# Designing a nanobody against a bacterial EndoU nuclease domain

An arginine sits next to a lysine in a surface loop of the target, an EndoU nuclease domain-containing protein from Fusobacterium. The binder is a nanobody whose three variable loops, CDR1, CDR2 and CDR3, rest on a framework. All structures and binding effects described here come from computer prediction, not from experiments.

Target sequence: MTMPIEMQEHVFGEVKHLRNGTIKTTEEYAVSNQVKIRNITNIQYNNVFQAKVEIYDPVTNQYILKSNNNGLSTFFPVYWTRERILIEAESAFGNRVSHSNPNMLNKGFYEGKTKSGVKVDIGRKTLYPQERQ

Starting nanobody: QVQLVESGGRLVQTGGSLRLSCAASGDISSVDEMGWFRQAPGKEREFVAAIEWSSGRPYYADSVAGRFTISRDNAKNTVALQMNSLKPEDTAIYYCAAADDLNDDDDFVYWGQGTQVTVSS

Predicted structure:
């Protein structure tokens, strides 16, 4: 049982140049060399945290501020390696259940918990830590 | 604006098969994903299946994986849902939905009016 490759890629963020000329960032959930962290906030007991983020756009060669959720993303712990993030996310994906929040369920979301107990939301293309642990 | 029209919903017996179709029209050049949701009486609407328009990559809810197949016809701007091994719990109004490339990857913004599927014991 494995996450779709697109879901694996979404964990680490990207910039999309849409057909109408608009630039959209994906949700970013892991620290990487494509990401500038600006303001770390809300560090939780398991080291899941929130921060404002900029994502590198190779087309413009600039960092673009994330536009949704007031620029905030919720991140896996900063000292988790890329490999650990994928292993933990795969565990949560494999044990996913229907989301308990009706609003998320109506969007087709599942919820899961990694081996380390990090709670995640899981869409059809996305997997990210929940804001509240 | 995008308009979505479903067809094919009907009464079938348990174990039967049914094919739903959804035709898209309007400003469809911005649509990057189409899919199906369903809502049974007294229950929340739930995701069934979706397909990315350009790649053809499908996504399925766990409850239908292996029984339902989503497909697209780019020339006709349609998606279809082949439903096999139908169960009474598949009884619902099935809604076609579409996401455009200006929205979050998981957000569907255009919705059809629905087609009723009833699976009898």

Numbering is sequential along each chain and follows no antibody scheme. Changes are always made to the nanobody, and the residues it contacts are the target's. Each trial is compared with the baseline, the best design so far.

## Trial 1

Val31 in CDR1 grazes the target's Arg19, and Phe108 in CDR3 rests against Arg124. What happens on changing valine 31 to glutamate and phenylalanine 108 to glutamate?

Result: Predicted binding is weaker, and the baseline stays. The model finds no reliable placement for the nanobody, so the cause is unclear. A nearby arginine evidently does not guarantee that an added acid helps.

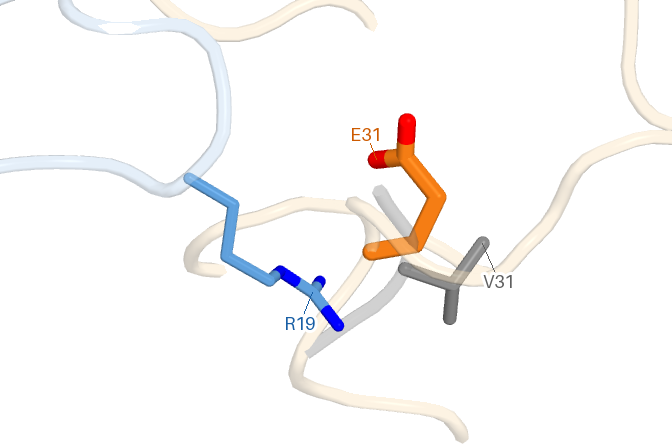
Valine 31 to glutamate, laid onto the earlier pose by Arg19, with the old side chain gray, the new one orange and target residues blue. Dashes in these pictures mark polar contacts in a single prediction; a bond that most other predictions lack is treated as absent in the text.

## Trial 2

Ser30 in CDR1 makes a backbone hydrogen bond with Arg19, while Asp107 in CDR3 forms a salt bridge with Lys107. How do serine 30 to aspartate and aspartate 107 to glutamate fare?

Result: Predicted binding is about the same, so neither is kept. Asp30 gains a salt bridge to Arg19, but Glu107 loses its lysine partner and only brushes Arg124. The two effects may cancel.

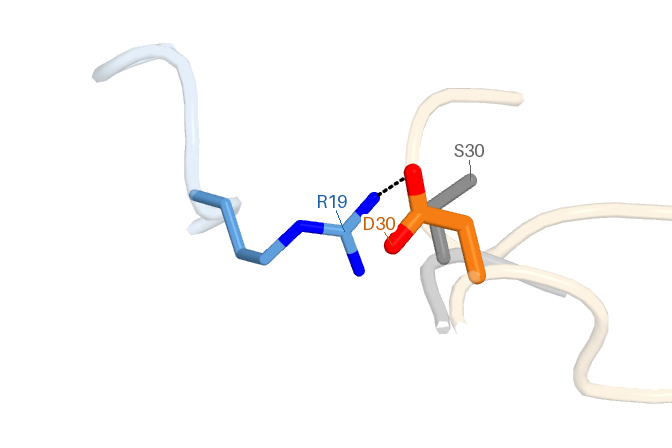
Serine 30 to aspartate, with the target's Arg19.

## Trial 3

In CDR3, Asp106 touches Phe109, pairs with Arg124 and hydrogen-bonds to Thr126. Phe108 also lies against Arg124. What follows from aspartate 106 to glutamate with phenylalanine 108 to leucine?

Result: The variant is about as likely to bind, by the model, and the baseline stands. The pose shifts, leaving Glu106 against Asn68 and Leu108 without a steady partner. New contacts with the target's Lys16, Arg19 and Asn20 may offset those losses.

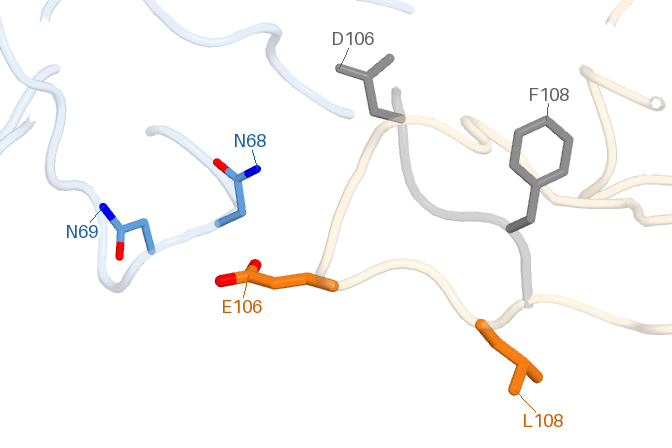
Aspartate 106 to glutamate and phenylalanine 108 to leucine near Asn68 and Asn69, with the old binder laid onto the new pose.

## Trial 4

Glu33 in CDR1 forms salt bridges with Arg124 and Lys125. Tyr59 in CDR2 leans on both and hydrogen-bonds to Glu6. What do glutamate 33 to aspartate and tyrosine 59 to aspartate do?

Result: This design is predicted to bind worse and is dropped. Its position on the target is uncertain. The shorter acid at 33 may fall short of its partners, or the acid replacing the ring at 59 may repel the target's Glu6.

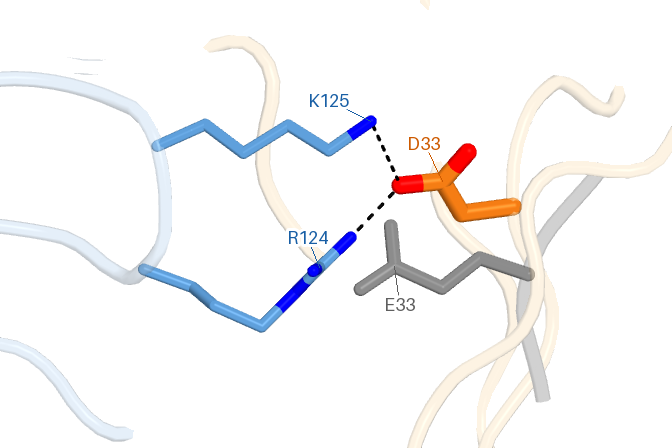
Glutamate 33 to aspartate, with Arg124 and Lys125.

## Trial 5

Asp101 in CDR3 touches Leu18 and pairs with Arg19, while Asp106 engages Phe109, Arg124 and Thr126. What is the effect of aspartate 101 to glutamate and aspartate 106 to glutamate?

Result: Predicted binding is stronger, and this becomes the baseline. Glu101 retains its contacts and adds a backbone hydrogen bond with Lys24. Glu106 keeps its salt bridge, lies along the target loop from Gly123 to Thr126, and hydrogen-bonds to the backbone of Arg124, Lys125 and Thr126.

One extra methylene plausibly lets the carboxylate reach these backbone NH groups. Glu106 sits elsewhere in trial 3, however, so the fit seems to depend on its neighbours, and Glu101 may share the credit.

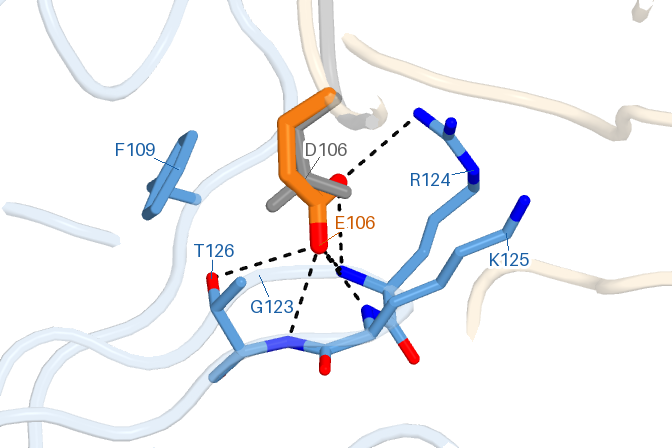
Aspartate 106 to glutamate, with Phe109 and Gly123 through Thr126.

## Trial 6

Glu33 pairs with Arg124 and Lys125. Asp105 in CDR3 pairs with Lys24 and hydrogen-bonds to His10. How does the design respond to glutamate 33 to tyrosine and aspartate 105 to glutamine?

Result: It is far less likely to bind, by the model, and is set aside. No dependable complex emerges. Both new side chains can hydrogen-bond, but neither can form a salt bridge, which probably matters among these basic residues.

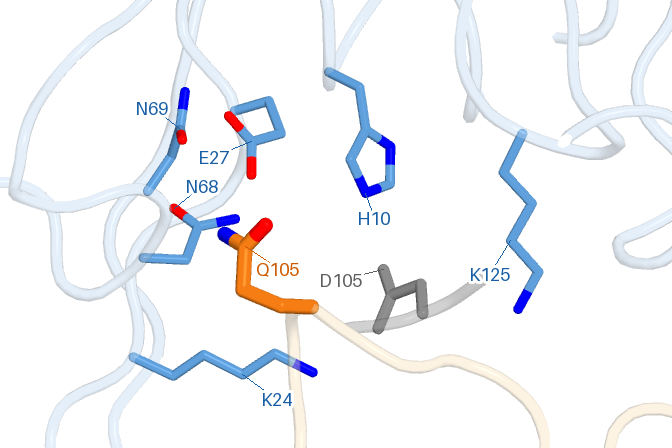
Aspartate 105 to glutamine, laid onto the earlier pose near His10, Lys24 and Lys125.

## Trial 7

Glu52 in CDR2 pairs with Lys125 but lies near the like-charged Glu6. Glu106 grips the Arg124 loop. What comes of glutamate 52 to lysine and glutamate 106 to arginine?

Result: Predicted binding is much weaker, so the baseline holds. The model cannot settle on a binding mode. Both changes would bring positive charge to a positive loop, and the likely repulsion seems to outweigh any relief near the target's Glu6.

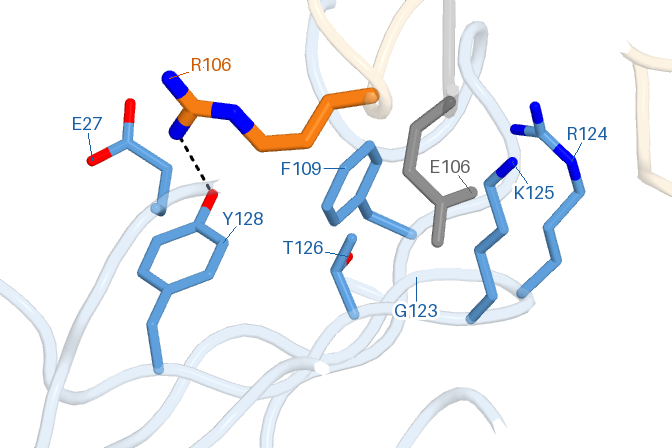
Glutamate 106 to arginine, with Phe109, Arg124, Lys125 and Thr126.

## Trial 8

In CDR3, Asp104 hydrogen-bonds to Asn68, and Asp107 now only skims Lys107. Where do aspartate 104 to serine and aspartate 107 to asparagine lead?

Result: The variant is predicted to bind worse and is not kept. Ser104 loses Asn68 and just reaches Lys24, while Asn107 stays in faint contact with Lys107. The nanobody's Glu101 also loses its bond with Lys24. Removing two negative charges may reduce the overall attraction to this basic surface.

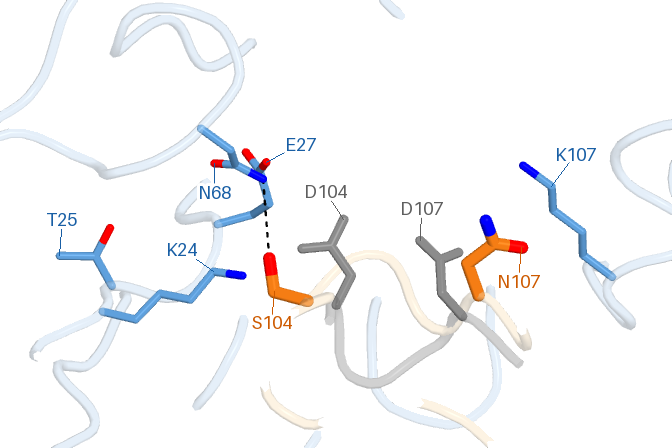
Aspartate 104 to serine and aspartate 107 to asparagine, with Lys24, Asn68 and Lys107.

## Trial 9

Glu52 forms its salt bridge with Lys125, and Phe108 sits against Arg124. What happens with glutamate 52 to lysine and phenylalanine 108 to leucine?

Result: The nanobody is predicted to bind far worse, and both changes are discarded. No trustworthy pose appears. Leu108 is part of a neutral pair in trial 3, so suspicion falls mainly on Lys52 facing another lysine.

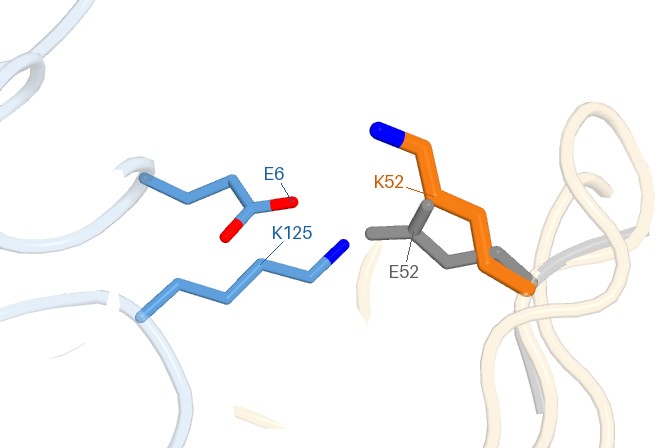
Glutamate 52 to lysine, laid onto the earlier pose by Glu6 and Lys125.

## Trial 10

Ser29 in CDR1 makes a backbone hydrogen bond with Arg19, and Glu52 pairs with Lys125. How do serine 29 to glycine and glutamate 52 to lysine fare?

Result: Predicted binding is much weaker, and the baseline remains. The docking is again uncertain. Glycine may loosen CDR1, but Lys52 recurs in large losses with different companions, making charge reversal the likelier cause.

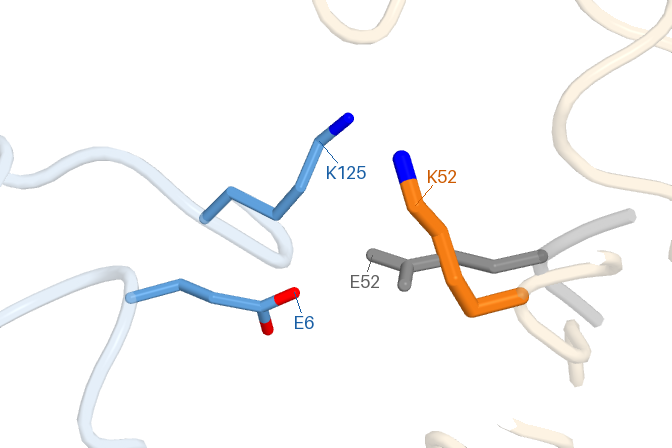
Glutamate 52 to lysine, with the target's Glu6 and Lys125.

## Trial 11

Ser29 meets Arg19 through its backbone, and the Phe108 ring contacts Arg124. What follows from serine 29 to leucine and phenylalanine 108 to tyrosine?

Result: By the model, this design is less likely to bind, and it is dropped. Leu29 nestles against Arg19 and Asn20, with a backbone bond to the latter, and Tyr108 adds a hydrogen bond to Arg124. The framework meanwhile loses contacts with the target's Asn106 and Gly108. These exchanges do not clearly explain the decline.

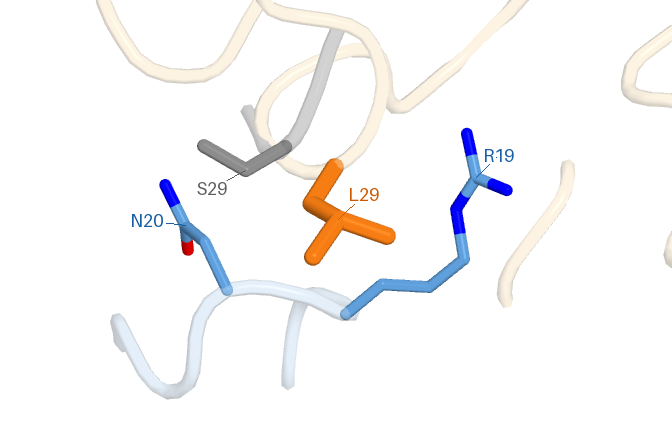
Serine 29 to leucine near Arg19 and Asn20, with the old binder laid onto the new pose.

## Trial 12

In CDR2, Ala50 scarcely reaches Arg124, and Pro58 has no lasting target contact. What do alanine 50 to glutamine and proline 58 to threonine do?

Result: The design is predicted to bind better and becomes the baseline. Gln50 hydrogen-bonds to Arg124, plausibly because its longer, polar side chain spans a gap that alanine cannot. Thr58 still has no steady partner, though replacing proline could relax the backbone.

The pose shifts too. The nanobody's Ile28 and Trp53 engage Arg19 and its Asp32 pairs with Lys24, while Glu33 loses its salt bridge to Arg124. Neither change can be credited alone.

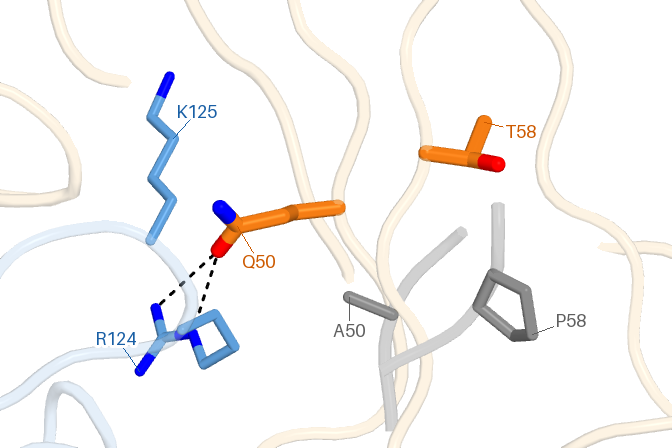
Alanine 50 to glutamine and proline 58 to threonine, with Arg124 and Lys125.

## Trial 13

Glu101 now hydrogen-bonds to Asn20 and Thr22, and Glu106 still holds the Arg124 loop. What is the effect of glutamate 101 to glutamine and glutamate 106 to serine?

Result: Predicted binding is far weaker, so the baseline is retained. The model gives no firm placement. Glutamine could preserve hydrogen bonds at 101, whereas serine has neither the charge nor the reach of Glu106 and is the more probable cause.

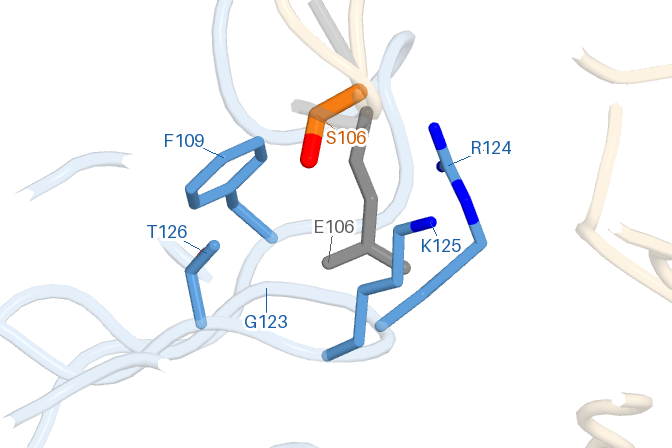
Glutamate 106 to serine, with Phe109 and Gly123 through Thr126.

## Trial 14

Ser30 lightly contacts Leu18 and Asn20. Asp104 hydrogen-bonds to Asn68 but sits against the like-charged Glu27. Where do serine 30 to isoleucine and aspartate 104 to serine lead?

Result: The variant is much less likely to bind, by the model, and is set aside. Its pose is unresolved. Ser104 also accompanies a decline in trial 8, suggesting that the acid is useful despite the target's Glu27, although bulky Ile30 may contribute.

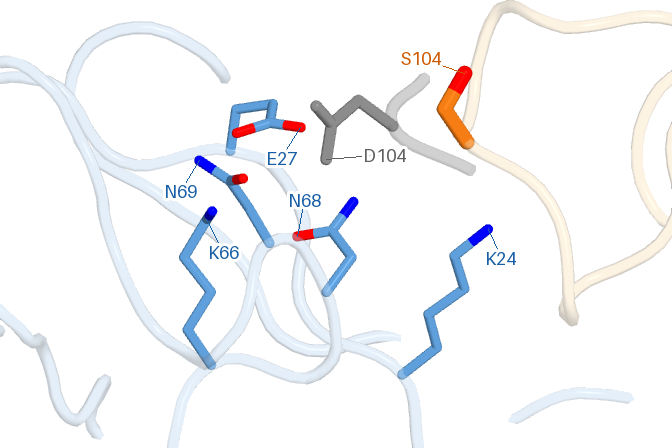
Aspartate 104 to serine, with Glu27, Lys66, Asn68 and Asn69.

## Trial 15

Glu52 pairs with Lys125, and Asp107 with Lys107. What comes of glutamate 52 to tryptophan and aspartate 107 to asparagine?

Result: This design is predicted to bind much worse, and neither change is kept. No convincing complex forms in the model. Both salt bridges become impossible, and tryptophan may crowd the site. As with lysine at 52, losing the acid is a plausible cause.

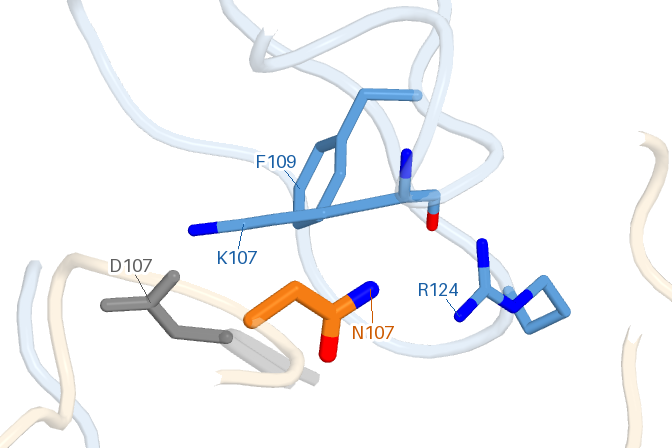
Aspartate 107 to asparagine, laid onto the earlier pose near Lys107, Phe109 and Arg124.

## Trial 16

Tyr59 lies against Glu6, Arg124 and Lys125. Asp104 bonds to Asn68 while close to Glu27. How do tyrosine 59 to tryptophan and aspartate 104 to glutamate fare?

Result: Predicted binding is stronger, and both changes enter the baseline. Trp59 meets the same partners with a broader ring, which may suit the long arginine and lysine side chains. Glu104 leaves Glu27, keeps Asn68, and adds a hydrogen bond to Asn69 and a salt bridge to Lys66. Its extra length appears to trade repulsion for attraction, though either change could drive the gain.

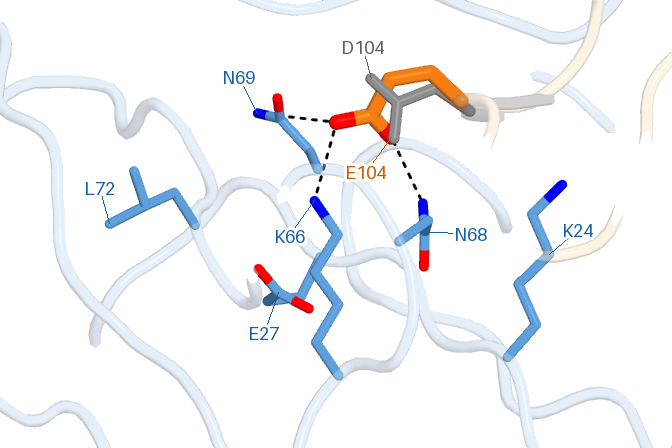
Aspartate 104 to glutamate, with Glu27, Lys66, Asn68 and Asn69.

## Trial 17

In CDR3, Leu102 shares a backbone hydrogen bond with Asn69. Asp105 touches His10 and, although near Glu14, pairs with Lys16, Lys24 and Lys125. What happens with leucine 102 to tyrosine and aspartate 105 to leucine?

Result: The nanobody is predicted to bind far worse, and the baseline stays. Tyr102 loses the backbone bond and only grazes Ser67, Asn68 and Asn69. Leu105 contacts His10 and Thr126 but cannot balance the lysines' charge. That probably matters most, in keeping with the glutamine in trial 6.

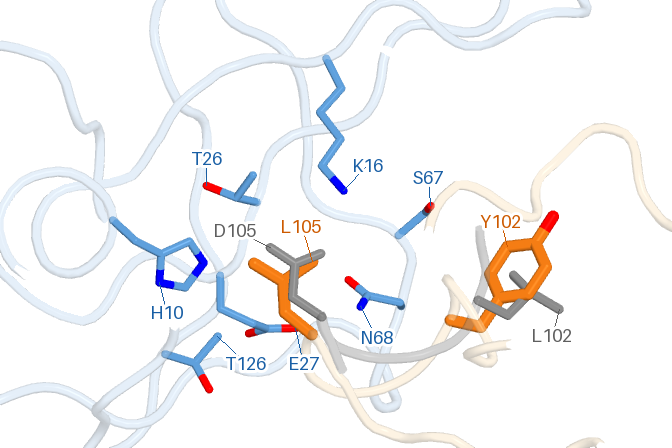
Aspartate 105 to leucine and leucine 102 to tyrosine, with His10, Lys16, Ser67, Asn68 and Thr126.

## What the target wants

The best design comes from trial 16 and carries Gln50, Thr58, Trp59, Glu101, Glu104 and Glu106. It is predicted to bind far better than the starting nanobody, with moderate confidence in the modelled interface.

Final nanobody: QVQLVESGGRLVQTGGSLRLSCAASGDISSVDEMGWFRQAPGKEREFVAQIEWSSGRTWYADSVAGRFTISRDNAKNTVALQMNSLKPEDTAIYYCAAADELNEDEDFVYWGQGTQVTVSS

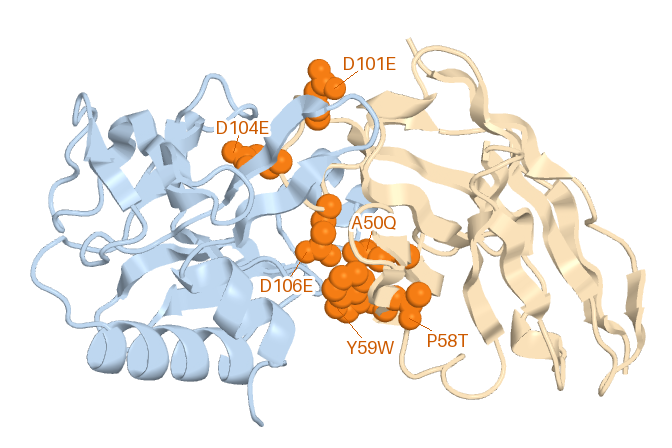
The final complex, with the target pale blue, the binder pale orange and side chains that differ from the start as orange spheres.

The predictions favor acids placed to meet a largely basic surface. Around the target's Arg124 and Lys125, they favor glutamate at nanobody position 106 to grip the loop backbone, glutamates at 33 and 52 for the lysine, a hydrogen-bonding glutamine at 50 for the arginine, and an aromatic ring at 59 against both.

Elsewhere in CDR3, the model prefers aspartate at 105 amid the target's lysines, glutamate at 104 reaching Lys66, glutamate at 101 by Asn20, and aspartate at 107 facing Lys107. CDR1 adds backbone bonds with the target's Arg19 and Asn20.

Because changes come in pairs, these preferences remain inferences. The predictions argue against positive charge at 52 or 106, against neutralizing the interface acids, and against adding acids indiscriminately, especially in place of the rings at 59 and 108.